An antibody facing a surface that is both oily and positively charged has two jobs to do at once. It must cover aromatic and aliphatic side chains that would rather not touch water, and it must offer something polar to the arginines scattered among them. That was the problem posed by a largely helical site on a Sel1 repeat family protein from Nitrospina sp., whose sequence here may be just one domain of the protein.

The target: MLASAPVYADDFQDGQNAYRRGEYRVAFEKFKSLAQEGNPQAQWLLSGLYARGMGVARDYVEALMWSAIAGANGVEIAIIGRDMLQKQMAPNQVNDAYKQAREWMKEFNKN

The starting antibody Fv: VH: QVQLQQPGAELVQPGTSVRLSCKASGYTFTDYHMHWVKQRPGQGLEWIGEIDPEDDEINYNEKFKTKATLTVDKSSSTAYMQLSSLTSEDSAVYYCTRIKRGGLYFDYWGQGTLVTVSA VL: DIQMTQSPASLSASVGETVTITCRASGNIYFDLAWYQQKQGKSPQLLVYNAIVLADGVPSRFSGSESGTQYSLKINSLQPEDFGSYYCQHHGIFLATFGSGTKLELK

Every structure and outcome below was computed, with no bench measurement behind it. Antibody residues carry H: or L: for the heavy or light chain and are numbered sequentially along each, without an antibody numbering scheme. Residues with no prefix belong to the target.

In the starting model, the light chain did most of the nonpolar work. CDR-L1 lay against Y19, W44 and L45, while CDR-L3 reached Y60, M84 and L85. The acidic H:D52, H:D55 and H:E57 of CDR-H2 gathered around R58, and L:D32 and L:E66 paired with R52 and R20, respectively. A script chose the swaps, and each mutant was compared with the template, meaning the best design up to that point.

The L:I93W mutant ranked lower than the starting design. In CDR-L3, the isoleucine had nestled among W44, A51, G81 and L85. With tryptophan there, the antibody could not be placed reliably on the target. Small residues such as alanine and glycine leave a hollow on a helical surface, but this one was probably too tight for a rigid double ring.

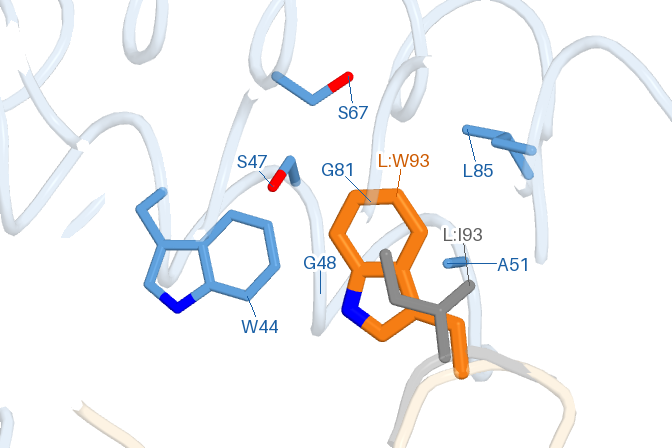
L:I93W near W44, A51, G81 and L85, with the old side chain in gray, the new one in orange and target residues in blue. Throughout, dashed lines are the polar contacts of just the one model drawn; some don't hold up in repeat predictions, and the text doesn't count them.

With H:N59K/H:L104T, the antibody was predicted to bind worse. H:N59 in CDR-H2 had no consistent partner, whereas H:L104 in CDR-H3 rested against Y19, R52 and M54. The mutant gave no dependable model of the complex. Threonine offers less nonpolar surface than leucine, and lysine adds positive charge to a loop facing R58, so either swap could have been responsible.

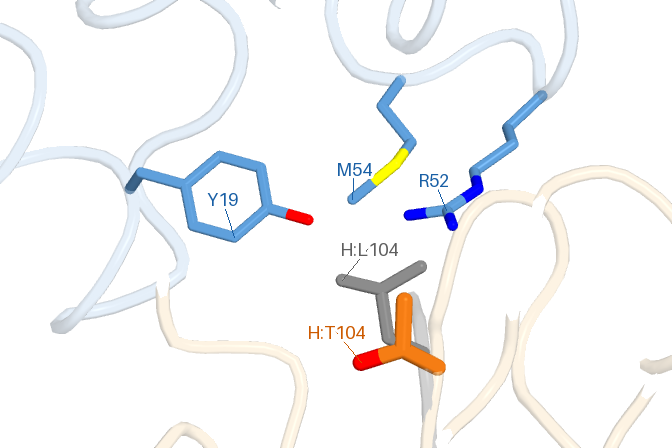
The H:L104T swap beside Y19, R52 and M54.

H:G103A also ranked worse. This CDR-H3 glycine had made no lasting contact with the target, and the alanine version had no well-defined binding position, so the contacts did not explain the result. Glycine allows backbone angles that other residues find awkward, and the loop may have relied on that freedom.

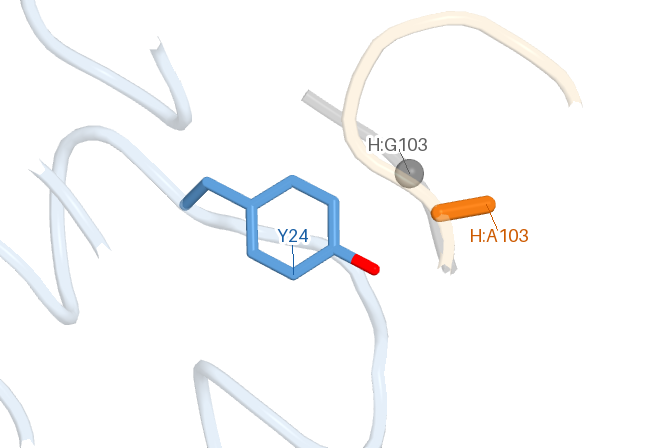
H:G103A, shown with Y24 of the target.

Predicted affinity fell sharply with L:Y30S/L:N50W. In CDR-L1, L:Y30 had hydrogen-bonded to Q41 and leaned against W44 and L45, while L:N50 in CDR-L2 had hydrogen-bonded to the backbone of R20. The mutant's placement was too uncertain to read new contacts from. One swap stripped a ring from a hydrophobic patch and the other put a bulky ring where a small amide had fitted. Both were plausible costs, and they could not be separated.

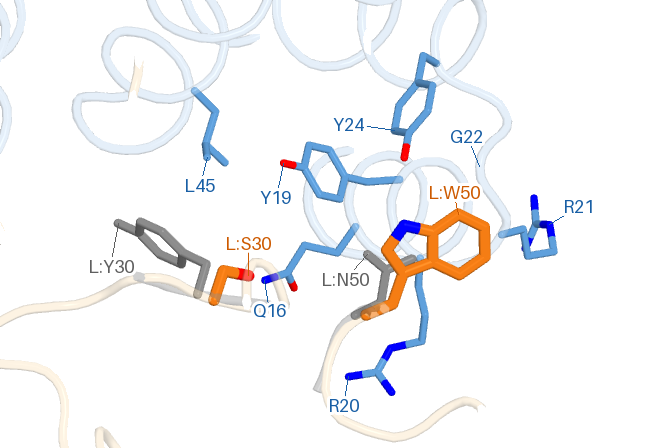
L:Y30S/L:N50W laid onto the earlier design's pose, near Q16, Y19, R20 and L45.

L:F31I ranked far higher and became the template. The phenylalanine in CDR-L1 had touched Q16 and R20, and the isoleucine touched Y19 and R20 instead. Nearby, L:Y30 picked up F12 and the framework residue L:I2 reached I80. L:N50 now bonded to R20 through its own backbone, in place of its earlier hydrogen bond, and L:D32 lost its salt bridge to R52. The more compact side chain may have let the loop settle better against the helix bearing Y19, evidently enough to outweigh a lost ion pair.

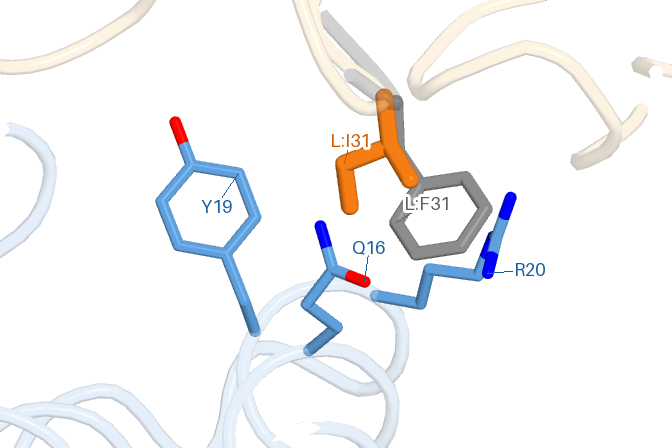
L:F31I among Q16, Y19 and R20.

The modelled interface deteriorated badly with H:I58T/L:I31F. In the template, H:I58 of CDR-H2 made a backbone hydrogen bond to Q88, and L:I31 sat against Y19 and R20. No trustworthy arrangement emerged for the mutant. Restoring the phenylalanine undid a swap that had brought a large gain by itself, which made it the likely culprit, although the threonine's share remained unknown.

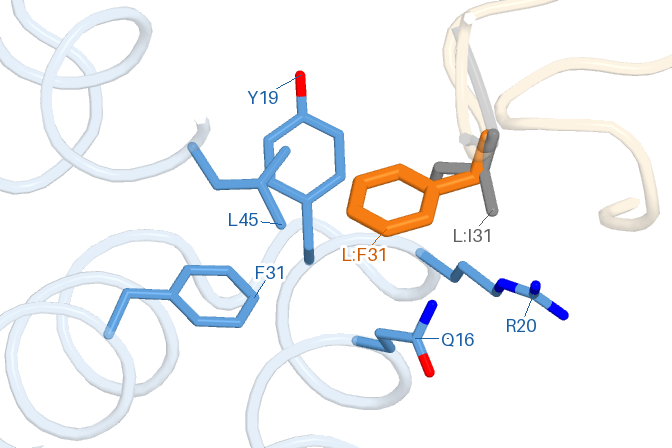
L:I31F with Q16, Y19 and R20 around it.

L:F94V ranked much lower than the template. The CDR-L3 phenylalanine had spanned Y60, M84, L85 and Q88, and valine kept all of these except Y60. The heavy chain's contacts shifted too. H:I58 and H:N59 lost their hydrogen bonds to Q88, H:N59 replaced H:E57 as the partner of Y60, H:E50 paired with R58, and H:L104 gained M54. Those new contacts did not make up the loss, suggesting that a short, branched side chain could not fill the space the ring had occupied.

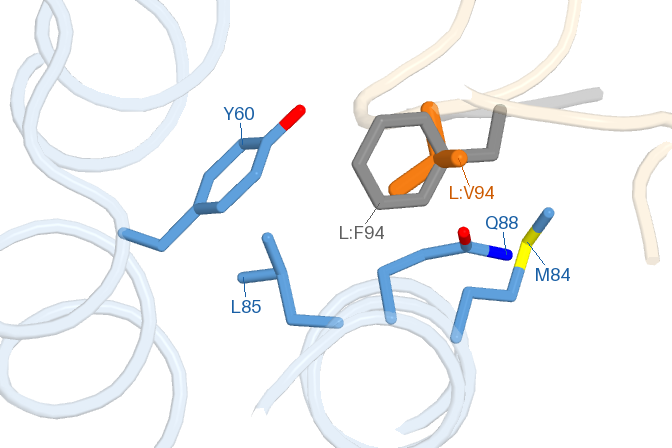
L:F94V facing Y60, M84, L85 and Q88.

For L:D32G, predicted affinity dropped steeply. This CDR-L1 aspartate had hydrogen-bonded to Y19, and the glycine mutant yielded no convincing complex. Removing the side chain left nothing at that position to engage the tyrosine, and it may also have loosened a loop that carried other important contacts.

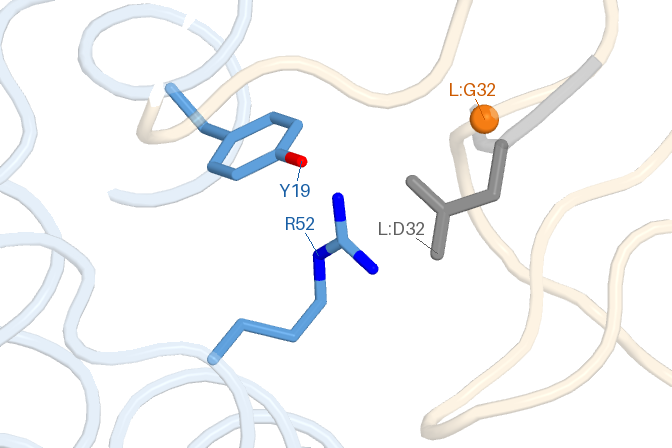
L:D32G next to Y19 and R52.

L:F94M was predicted to bind worse, too. Methionine still reached Y60, L85 and Q88, but gave up the phenylalanine's contact with M84. A long, flexible chain can stretch across a hydrophobic site, yet it probably covered this one less fully than a flat ring did.

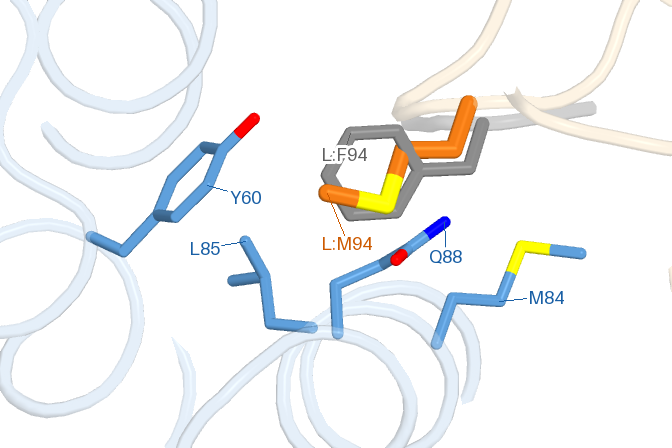
L:F94M set against Y60, M84, L85 and Q88.

With L:F94I, the design ranked far worse. Isoleucine held on to Y60, M84 and Q88 and lost L85, while the heavy chain's contacts shifted just as they had with valine, including the loss of its hydrogen bonds to Q88. Since Y60 was retained this time, missing that residue could not be the whole explanation. Valine and isoleucine both branch next to the backbone, and that shape seemed a particularly poor fit here.

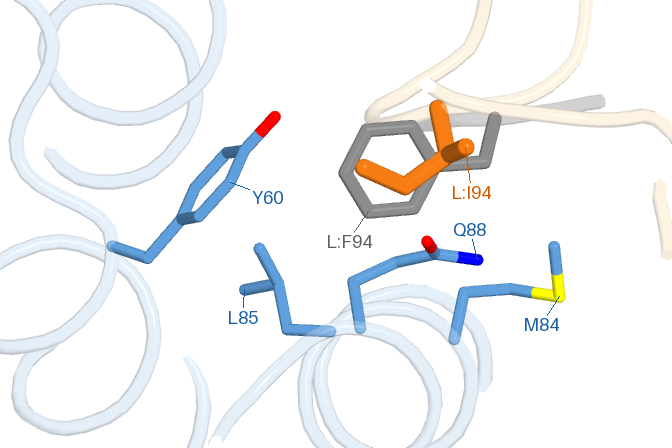
L:F94I in the patch formed by Y60, M84, L85 and Q88.

The L:F94Y mutant ranked lower. Tyrosine kept only M84 of the phenylalanine's partners, and H:I58 and H:N59 again lost their bonds to Q88. Being aromatic was apparently not enough. The added hydroxyl needs both room and a polar partner, and it may have pushed the ring out of its seat.

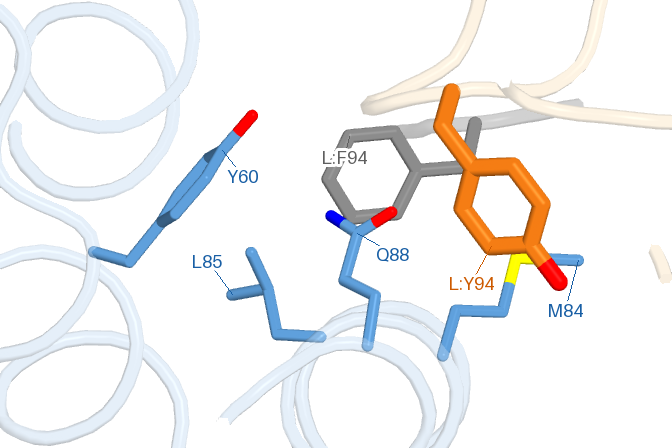
L:F94Y alongside Y60, M84, L85 and Q88.

The modelled interface deteriorated with H:G102Y. The glycine in CDR-H3 had only grazed R52 and M54, whereas the tyrosine lay against R52. An aromatic ring is often a good neighbour for arginine, so the contact itself did not account for the decline. As at H:G103, the cost may have come from restricting the loop's backbone.

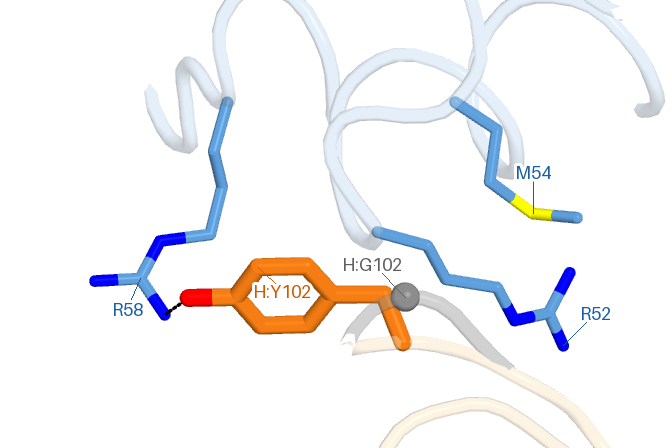
H:G102Y near R52, M54 and R58.

H:I58D left the ranking essentially unchanged, and the template stayed as it was. Aspartate made the same backbone hydrogen bond to Q88 that isoleucine had. A contact made through the main chain can survive a drastic change of side chain, which probably explained the indifference.

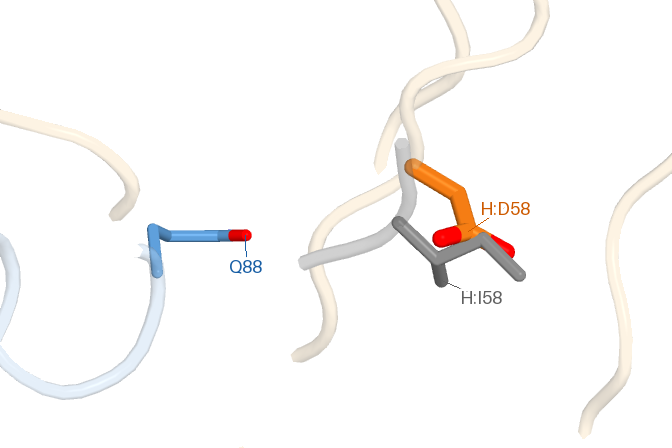
H:I58D, shown with Q88.

L:D32Y ranked about level with the template and was not carried forward. The aspartate's hydrogen bond to Y19 gave way to ring contacts with Y19 and L45. Elsewhere, H:G102 gained a backbone hydrogen bond to R52 and L:L95 met M84, while the links from H:I58 to Q88 and from L:I2 to I80 disappeared. Set beside the glycine result, this suggested that the position needed a side chain able to engage Y19, though not necessarily a charged one.

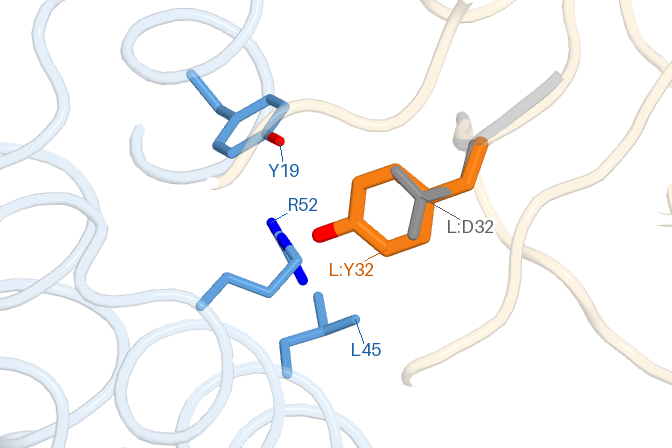
L:D32Y among Y19, L45 and R52.

Predicted affinity rose with L:Y30W/L:I52D, and this mutant became the template. L:Y30 had touched F12, Q41, W44 and L45. Tryptophan kept W44 and L45, exchanged the others for Q16, Y19 and the target's F31, and hydrogen-bonded to Q16. In CDR-L2, L:I52 had simply rested against R20, and aspartate added a salt bridge to that contact.

Around them, L:D32 regained its salt bridge to R52, L:N28 met W44, and L:N50 bonded to the backbone of Y19. L:I93 lost W44, L:I2 lost I80, and H:I58 lost its bond to Q88. A broader ring on an aromatic patch and an acid beside an arginine both made chemical sense, but neither swap was tried alone, so the gain belonged to the pair.

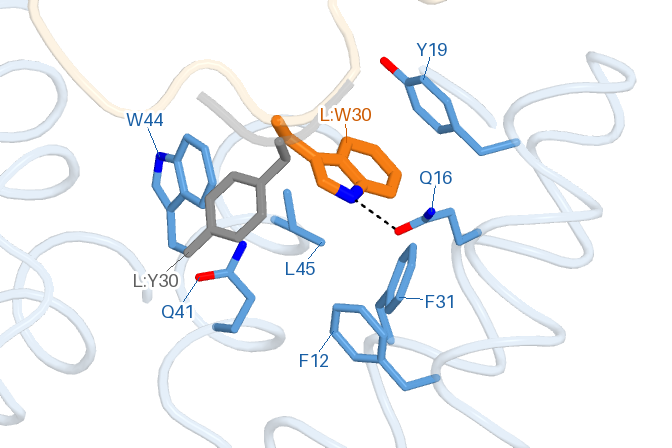
The L:Y30W swap among Q16, Y19, F31, W44 and L45 of the target.

L:I93L ranked better again and was kept. Isoleucine had been touching A51, G81 and L85, and leucine retained G81 and L85 while trading A51 for R52. The two residues are the same size, but leucine branches one carbon farther from the backbone. Given the earlier tryptophan result, this hollow seemed to reward a better shape more than extra bulk.

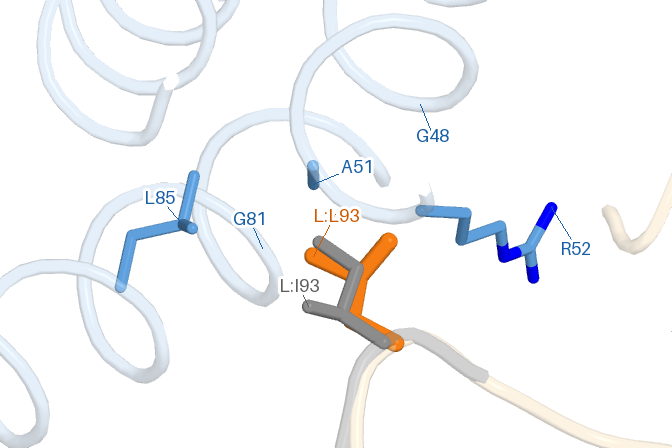
L:I93L near A51, R52, G81 and L85.

That mutant was the best design overall and ranked far above the start. It carried L:Y30W/L:F31I/L:I52D/L:I93L, with the heavy chain unchanged, and its interface was predicted with confidence.

The final design: VH: QVQLQQPGAELVQPGTSVRLSCKASGYTFTDYHMHWVKQRPGQGLEWIGEIDPEDDEINYNEKFKTKATLTVDKSSSTAYMQLSSLTSEDSAVYYCTRIKRGGLYFDYWGQGTLVTVSA VL: DIQMTQSPASLSASVGETVTITCRASGNIWIDLAWYQQKQGKSPQLLVYNADVLADGVPSRFSGSESGTQYSLKINSLQPEDFGSYYCQHHGLFLATFGSGTKLELK

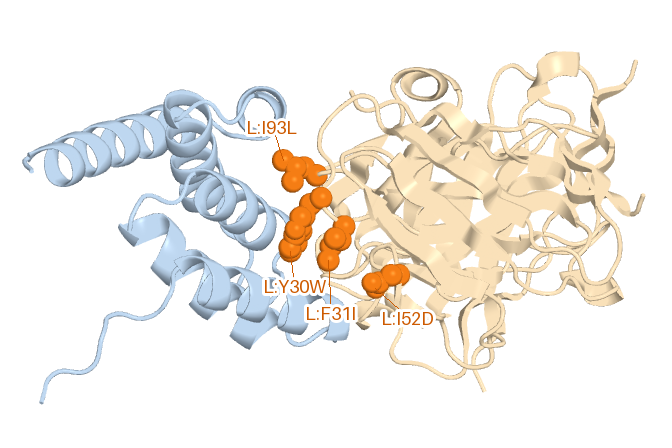
The whole final complex, with the target in pale blue, the antibody in pale orange and the side chains that differ from the start as orange spheres.

For this target, the predictions favored a light chain that covered the hydrophobic patches with closely fitted side chains. In CDR-L1, that meant a large aromatic at L:30 over Y19, W44 and L45, a compact isoleucine at L:31, and aspartate or tyrosine at L:32 to engage Y19. In CDR-L3, it meant leucine at L:93 and phenylalanine at L:94, where the ring outranked every replacement tried against Y60, M84, L85 and Q88.

The arginines were met by acids, with H:D55 and H:E57 at R58, L:D32 at R52, and L:E66 and L:D52 at R20, although L:D52 was only ever tested together with L:W30. The backbone of L:H91 and L:G92 also held R52, L:N50 bonded to the backbone of Y19 and R20, and H:L104 covered R52 and M54. The predictions argued against bulky rings at L:31 and L:93, glycine at L:32, valine or isoleucine at L:94, and replacing the CDR-H3 glycines at H:102 and H:103.